Tuning a minibinder against an AraC family regulator

The target is an AraC family transcriptional regulator from Armatimonas, possibly just one domain of it: MEMRIQELPAFVVVGARYQGGMQSGEISQFWEQWGNAIADLPASEPGVSYGLTVGFDGSTMTIDYLAAAPVAADAPVPEGMVRWEVPAQTYAVFDCTLATLSETIMKVYDSWLPQSEYQRGYGPELERYDETFDTPEQPLTFWLPILTGA

The starting binder has 92 residues: MSEFEKKVEELKKEKKKLFDELLKFENTPDVLFIKAGFALGYFRLDEGYKELPKEHPLTEEEKEKILSDWENAIKLQKEYIKKFREEEKARQ

In silico complex, binder last:
Amino acid sequence: MEMRIQELPAFVVVGARYQGGMQSGEISQFWEQWGNAIADLPASEPGVSYGLTVGFDGSTMTIDYLAAAPVAADAPVPEGMVRWEVPAQTYAVFDCTLATLSETIMKVYDSWLPQSEYQRGYGPELERYDETFDTPEQPLTFWLPILTGA
Amino acid sequence: MSEFEKKVEELKKEKKKLFDELLKFENTPDVLFIKAGFALGYFRLDEGYKELPKEHPLTEEEKEKILSDWENAIKLQKEYIKKFREEEKARQ
């Protein structure tokens, strides 16, 4: 599992919001429902989209999740979508694939983060998809917000 | 250690035992998705309340909610372990 530290300035996304259970297939069905609409947004980074975990309740296994594109701060918000501000943060960034994403998240929270020198930051976790996703391996990066001493 | 903190430590111990058992199941996509969910969910239960800036100590109502949330998470984890055991038996 490869890891690097990266900083991002604050940025804005527009997308569709899912609030519900983590039952089999619901997040992927959500992306199937909204994916074309998200791809049509005027992305500030062409070809980039994000999955954002903006909340999670461990007592019910329910997630608050955005499927979204990064946009200009004043971009219009289509009907049925929301705007979300992502704060400026430092992240631990992990390379993975669609097939390994769940395993990566599990290992980050169960093993990597507790053994690291870092504390989890307060912003959303990011799944970042770019043009390379349209390849057989379907690569992406998982971005965990972290607190640093500097 | 307060009675509340003692109860939380007991629930953390049970969570660890159950999560170690969950990790033993073969990694299908559904199993991995649930493992990821519980890893994240238990992190939120364990660290979220500790990291909140608080101007006041936890109220008794807040303590009761924390304990209930832990108990619900453990119950749900037991249900998934039972489900995955049944699925493994069916594959034989």
């Amino acid at each position: 599992m490869e890891m690097r530290i990266q900083e991002l300035p604050a940025f804005v996304v527009v997308g569709a919001r899912y609030q519900g259970g983590m039952q089999s297939g619901e997040i992927s069905q959500f992306w199937e429902q909204w994916g074309n609409a998200i791809a049509d947004l005027p992305a500030s980074e062409p070809g980039v989209s994000y999955g954002l975990t903006v909340g999670f309740d461990g007592s019910t296994m329910t997630i608050d999740y955005l499927a979204a594109a990064p946009v200009a701060a004043d971009a219009p918000v289509p009907e049925g979508m929301v705007r979300w501000e992502v704060p400026a943060q430092t992240y631990a960034v992990f390379d993975c694939t669609l097939a390994t994403l769940s395993e990566t998240i599990m290992k980050v929270y169960d093993s990597w983060l507790p053994q690291s020198e870092y504390q989890r930051g307060y912003g959303p976790e990011l799944e970042r998809y770019d043009e390379t996703f349209d390849t057989p391996e379907q690569p992406l990066t998982f971005w965990l917000p972290i607190l640093t001493g500097a | 250690m307060s009675e509340f903190e003692k109860k939380v430590e007991e629930l953390k111990k049970e969570k660890k035992k159950l999560f170690d058992e969950l990790l033993k199941f073969e990694n299908t996509p559904d199993v991995l998705f649930i493992k990821a969910g519980f890893a994240l969910g238990y992190f939120r239960l364990d660290e979220g309340y500790k990291e909140l800036p608080k101007e006041h100590p936890l109220t008794e109502e807040e303590k009761e909610k924390i304990l209930s949330d832990w108990e619900n998470a453990i119950k749900l984890q037991k249900e998934y372990i039972k489900k995955f055991r049944e699925e493994e038996k069916a594959r034989q």

The binder's second helix supplies most of the starting interface, lying against target M22, F56, I105, M106 and Y109, with binder R44 forming a salt bridge to target E125. Helix 1 reaches target M106 and D110, while helix 3 meets the target loop around S59. Nothing here is measured in a lab: every structure and outcome is a computed prediction.

All mutations are in the binder. Each variant is built on, and compared with, the incumbent, meaning the best design so far.

Variant 1. K15Y and K24E change two helix 1 lysines with no steady target contact, and D30E lengthens a helix 2 residue that hydrogen-bonds to target S24. Predicted affinity improves over the starting design, and all three mutations are carried forward. None of the new side chains holds a steady contact, although binder R44 now rests against target F56. The contacts do not explain the gain.

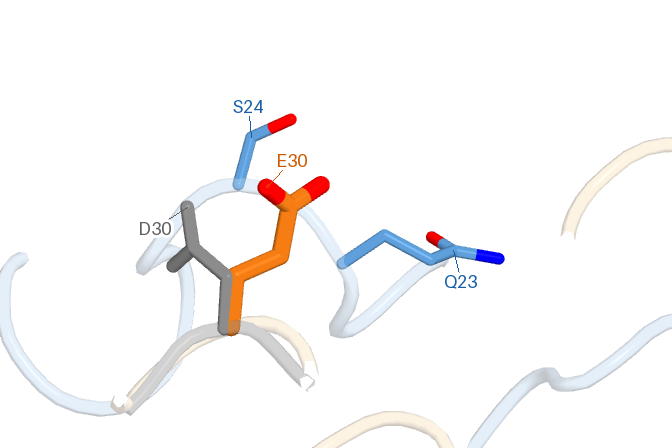
D30E near target Q23 and S24, with the old side chain gray, the new one orange and target residues blue. Dashes in these pictures mark polar contacts in a single prediction; the text follows the consensus of the predictions, so the two can differ.

Variant 2. F33Y and F38E replace two helix 2 rings, the first lying against target M22 and Q23, the second against target M61. With these mutations, the complex is expected to form far less readily. No reliable binding arrangement emerges. Adding a hydroxyl and a charge beside methionines plausibly spoils greasy contacts, but either mutation could be responsible.

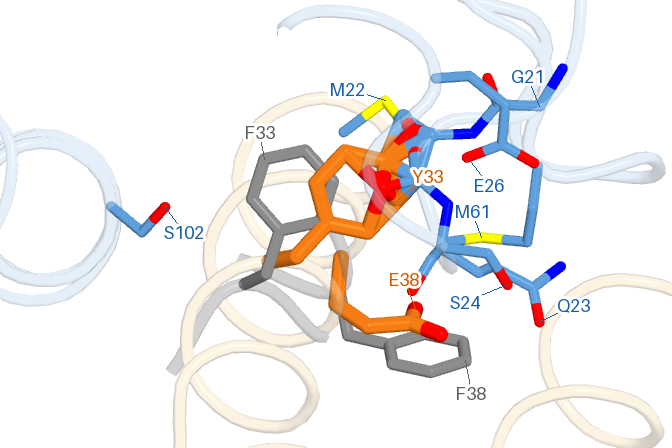
F33Y and F38E, with target M22, Q23 and M61.

Variant 3. F19I and F38L swap rings for aliphatic side chains where the binder touches target D110 and M61, respectively. The pair makes predicted binding much weaker. Binder L38 still reaches target M61, while I19 has no steady partner. Lost reach at position 19 is one possible cause, though a poorer fit at 38 may contribute.

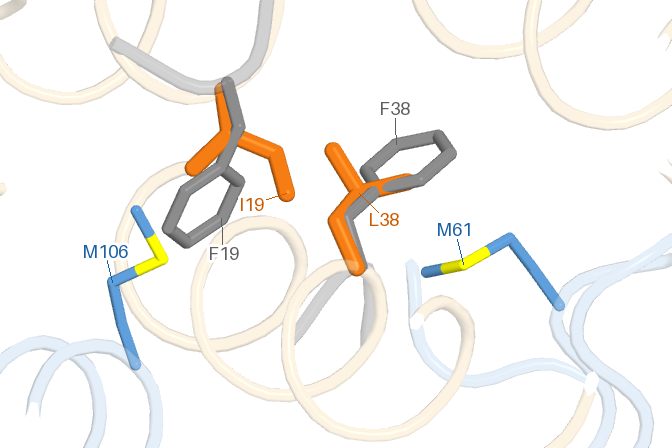
F19I and F38L, with target M61 and M106 and the old binder overlaid on the new pose.

Variant 4. L32F enlarges a residue touching target E103, while D69L and L76G alter helix 3 contacts with target S59 and with T60 and M61, respectively. The variant is predicted to be strongly affinity-lowering. It cannot be placed on the target with confidence. Glycine removes a packing side chain and tends to destabilize helices, so L76G is a suspect, though it is not tested alone.

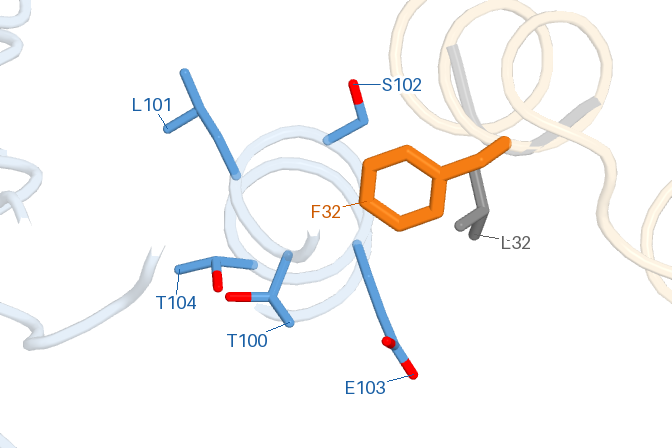
L32F overlaid on the earlier pose, near target S102 and E103.

Variant 5. L40Y replaces a leucine lying against target F56 and Y109, and D69G removes the side chain that meets target S59. The model expects this variant to bind about as well as the incumbent, which stays. Binder Y40 keeps both aromatic partners and hydrogen-bonds to target R120. G69 only grazes target S59, but binder L45 now touches that serine and N72 hydrogen-bonds to its backbone. Gains and losses may cancel.

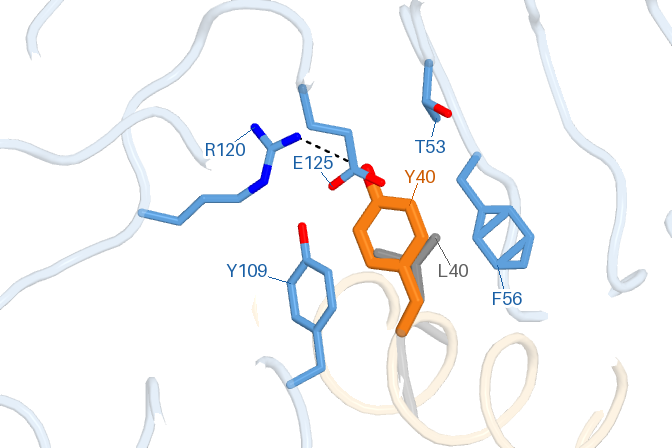
L40Y among target F56, Y109 and R120.

Variant 6. L40I and D69S revisit those positions, joined by L76V at the contact with target T60 and M61. Predicted affinity declines from the incumbent's. Binder I40 keeps its partners and adds target I105, but S69 hardly reaches target S59 and V76 retains only M61. Thinner helix 3 packing could be the cost, as could two new beta-branched residues, which suit helices less well than leucine.

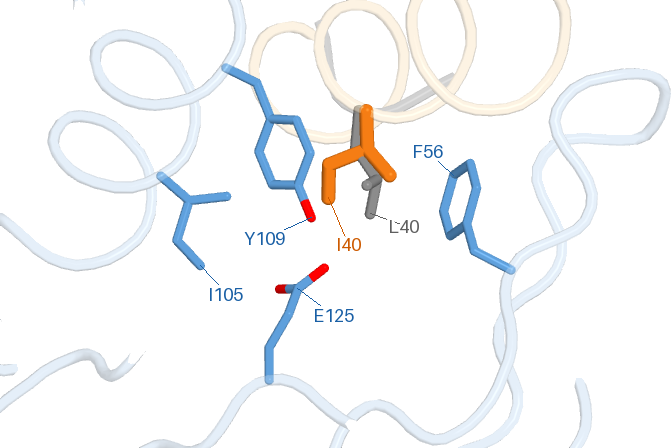
L40I among target F56, I105 and Y109.

Variant 7. E30R reverses the charge of a residue with no steady contact, and L32M replaces the leucine against target E103. The complex is predicted to form much less readily. Binder R30 touches target G25, M32 moves to target L98, and binder F33 trades target Q23 for I27. These changes offer no clear reason for so large a loss.

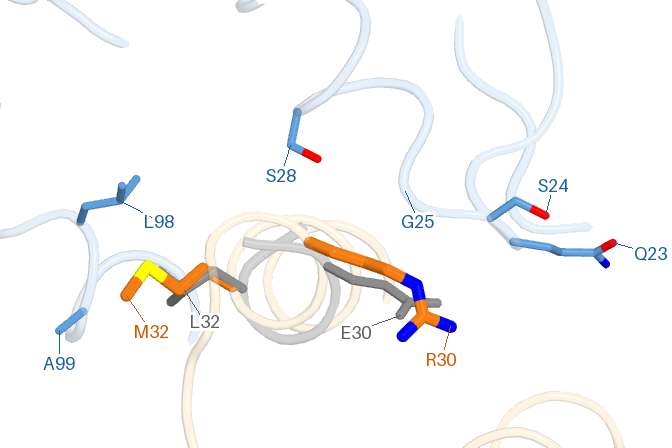
E30R and L32M, with target G25 and L98 and the old binder overlaid on the new pose.

Variant 8. F43Y adds a hydroxyl to the ring lying against target Y109, L113 and R120. It makes predicted binding essentially no different, and is not kept. The tyrosine holds target Y109 and L113 and exchanges R120 for P114, suggesting that either ring can cover this patch.

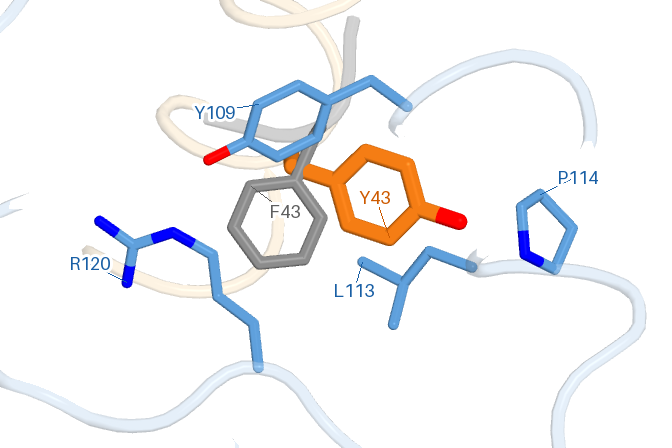
F43Y beside target Y109, L113, P114 and R120.

Variant 9. R44K replaces an arginine that touches target F56 and pairs with E125, despite the like charge of target R120 nearby. L76A trims the contact with target T60 and M61. The prediction marks this variant as sharply affinity-lowering. No dependable pose is found. Lysine keeps the charge but lacks arginine's reach and flat head, while alanine offers little packing surface; either could matter.

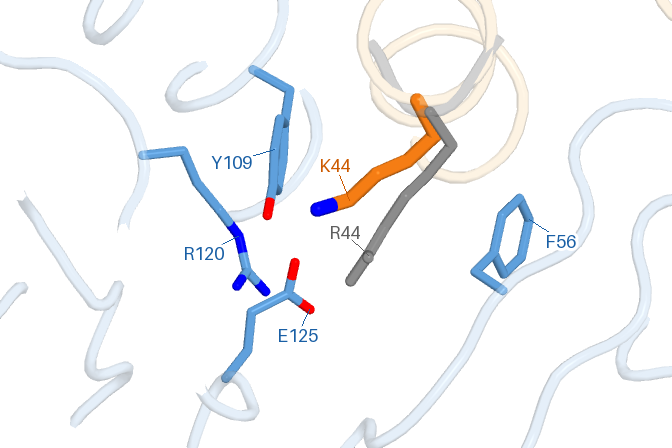
R44K overlaid on the earlier pose, near target F56, R120 and E125.

Variant 10. F19Y adds a hydroxyl to the ring touching target D110. This variant is expected to bind about as avidly as the incumbent, which stays. Binder Y19 hydrogen-bonds to target D110, and binder K35 picks up target M106. The new bond may simply replace bonds that both groups could make with water.

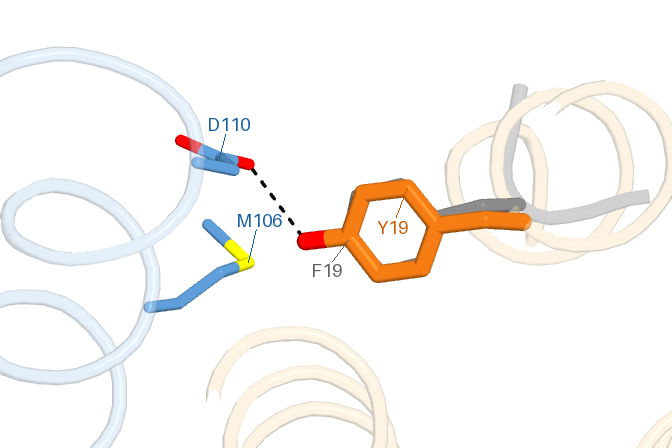
F19Y beside target M106 and D110.

Variant 11. A36K puts a long, charged side chain where an alanine sits against target S102, I105 and M106. Predicted affinity improves, and this becomes the incumbent. Binder K36 runs along target I105, forms a salt bridge with E127 and hydrogen-bonds to Y65, with a backbone hydrogen bond involving target S102 as well. The pose shifts: binder Y15 reaches target M106 and K16 pairs with target D110, while binder F19, L32 and F33 each lose a contact. Lysine probably fits because its greasy stem carries a charge to polar partners beyond alanine's reach.

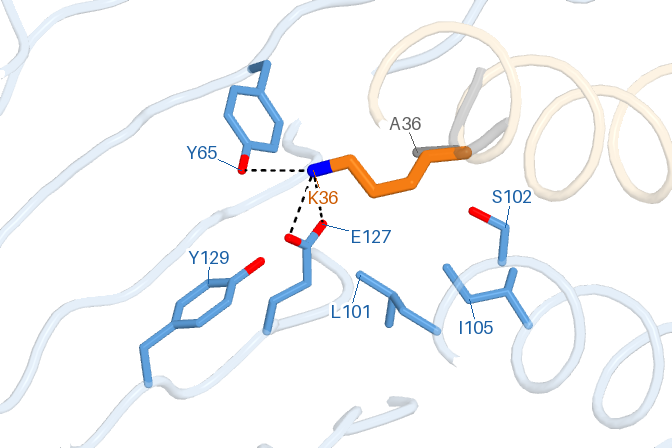
A36K among target Y65, S102, I105 and E127, with the old binder overlaid on the new pose.

Variant 12. E30F replaces a glutamate that, in the shifted pose, hydrogen-bonds to target S24. The complex is expected to form far less readily. Binder F30 lies against target Q23, S24 and G25 but cannot make that bond. Other contacts appear, yet binder I34 loses target M22 and K36 no longer packs against target E127. A bulky ring at this polar edge may disturb packing further in.

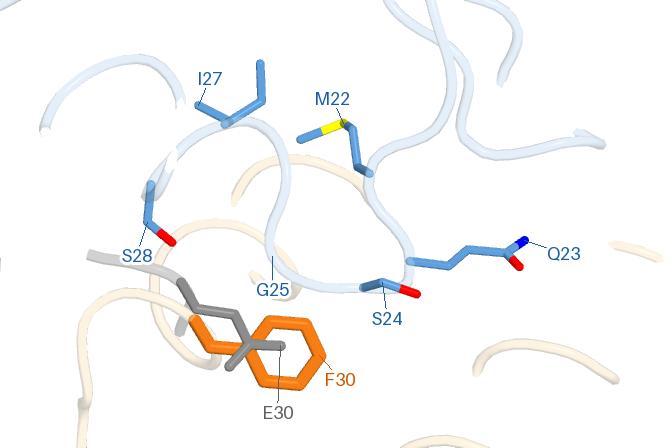
E30F beside target Q23, S24 and G25.

Variant 13. Y42A removes a ring that touches target M106 and hydrogen-bonds to D110, and F43A removes its neighbor against target Y109 and R120. Together they make modelled binding much weaker. Binder A42 just brushes target M106, A43 holds no steady contact, and the pose shifts, costing contacts at binder K16, E30 and K36. The two rings likely help seat helix 2, though their shares cannot be separated.

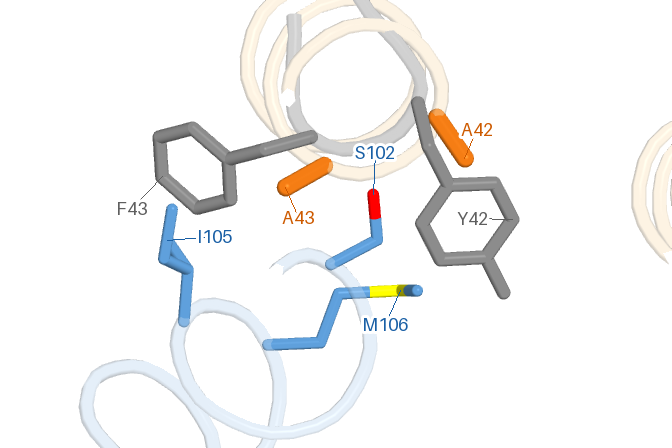
Y42A and F43A, with target S102, I105 and M106 and the old binder overlaid on the new pose.

Variant 14. K16E reverses the charge paired with target D110, F19I replaces a ring now against target S102 and M106, and L45S changes a residue that only skims target G58. The variant is predicted to be severely affinity-lowering. The model finds no convincing placement. Repulsion from target D110 is plausible, but F19I also appears in variant 3, and L45S cannot be excluded.

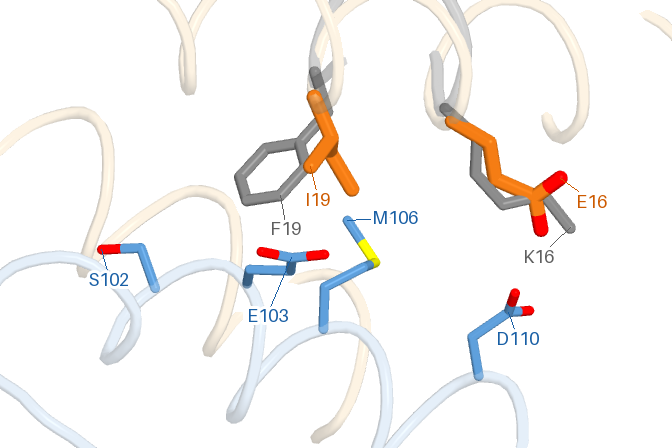
K16E and F19I overlaid on the earlier pose, near target S102, M106 and D110.

Variant 15. F43Y returns, at a ring now touching target Y109 and R120, together with E55K at a position without steady contact. The variant is predicted to bind more avidly than the incumbent, and both mutations are carried forward. Binder Y43 keeps the same partners and K55 finds none, so contacts do not account for the gain. F43Y alone was neutral in the earlier pose; E55K might help by making the binder less negative toward an acidic target, but neither can be credited.

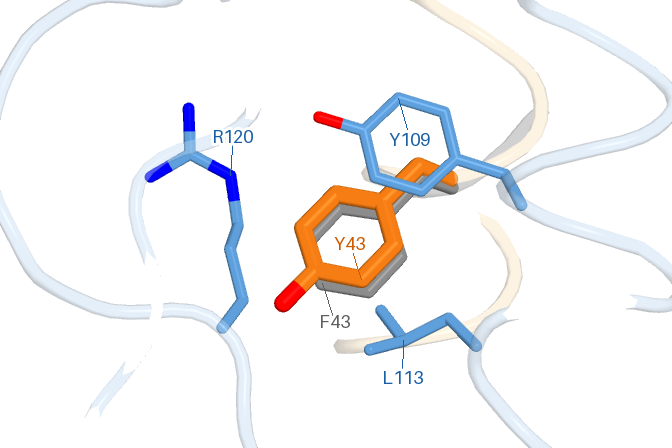
F43Y beside target Y109, L113 and R120.

Variant 16. Y15H shrinks the ring against target M106, and Y43F removes the hydroxyl from the ring against target Y109 and R120. Predicted affinity falls steeply. Binder F43 keeps its partners, but H15 scarcely reaches target M106, and binder L23, I34 and K36 lose packing with target S102, I27 and Y65, respectively. Weaker support from helix 1 is a reasonable guess, although the reversal at 43 may share the blame.

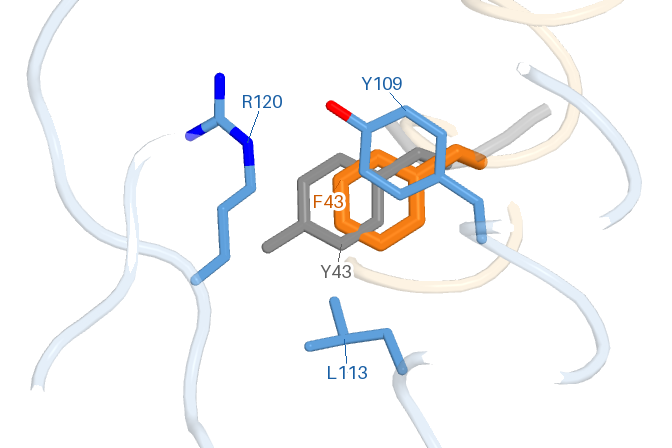
Y43F beside target Y109, L113 and R120.

Variant 17. L32N replaces a leucine that now only grazes target L98 and S102, and I34L reshapes a residue against target M22 and I27. The complex is expected to form about as readily, so the incumbent stays. Binder N32 hydrogen-bonds to the backbone of target L98, while L34 keeps only target M22, and binder L23 and K36 each lose a packing contact. The added bond may offset the thinner packing.

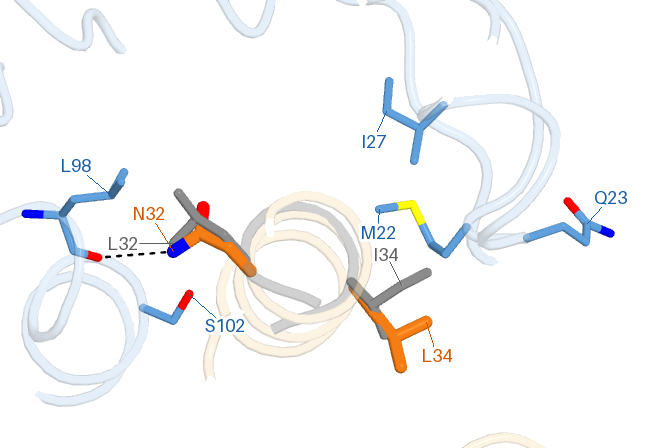
L32N and I34L, with target M22, I27, L98 and S102.

Variant 18. Y15L replaces the ring on target M106, K36F the lysine bonded to target Y65 and E127, and Y42M the ring on target M106 and D110. The three make predicted binding far weaker. Binder F36 touches target M22, I105 and M106 but has none of lysine's bonds, and neither L15 nor M42 holds a steady contact. The pose shifts, and binder K16 and F19 lose their packing too. Greasy side chains apparently cannot replace this combination of rings and polar bonds.

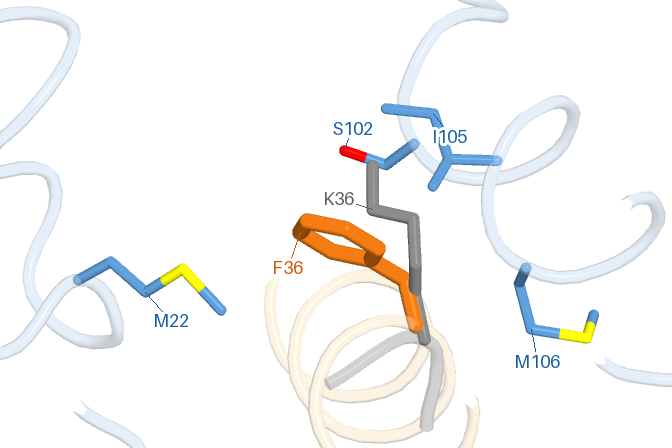
K36F among target M22, S102, I105 and M106, with the old binder overlaid on the new pose.

The best design is variant 15, which carries K15Y, K24E, D30E, A36K, F43Y and E55K. It is predicted to bind far better than the starting design, with a confidently modelled interface. Its sequence is: MSEFEKKVEELKKEYKKLFDELLEFENTPEVLFIKKGFALGYYRLDEGYKELPKKHPLTEEEKEKILSDWENAIKLQKEYIKKFREEEKARQ

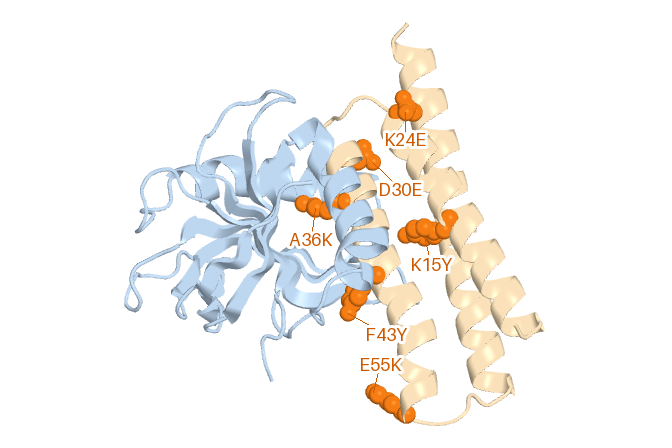
The final complex, with the target pale blue, the binder pale orange and side chains that differ from the start as orange spheres.

For this target, the predictions favor a hydrophobic helix 2 with a few well-placed polar groups. The clearest preference is lysine at binder position 36, reaching past target I105 to Y65 and E127. Around it, the favored design has phenylalanine at 33 against target M22, I27 and Y65, phenylalanine at 38 against target M61, and a sizeable hydrophobic residue at 40 against target F56. Tyrosine at 42 spans target M106 and D110, an aromatic ring at 43 covers target Y109, and arginine at 44 pairs with target E125.

On the flanks, the predictions favor rings at binder positions 15 and 19 over target M106, lysine at 16 opposite target D110, glutamate at 30 beside target S24, and leucine at 76 on target M61. They disfavor a bulky ring at 30 and, on evidence from combined mutations only, shrinking the interface rings, trimming position 76, or placing acids at 16 or 38. An extra hydrogen bond or packing contact does not by itself assure better predicted binding.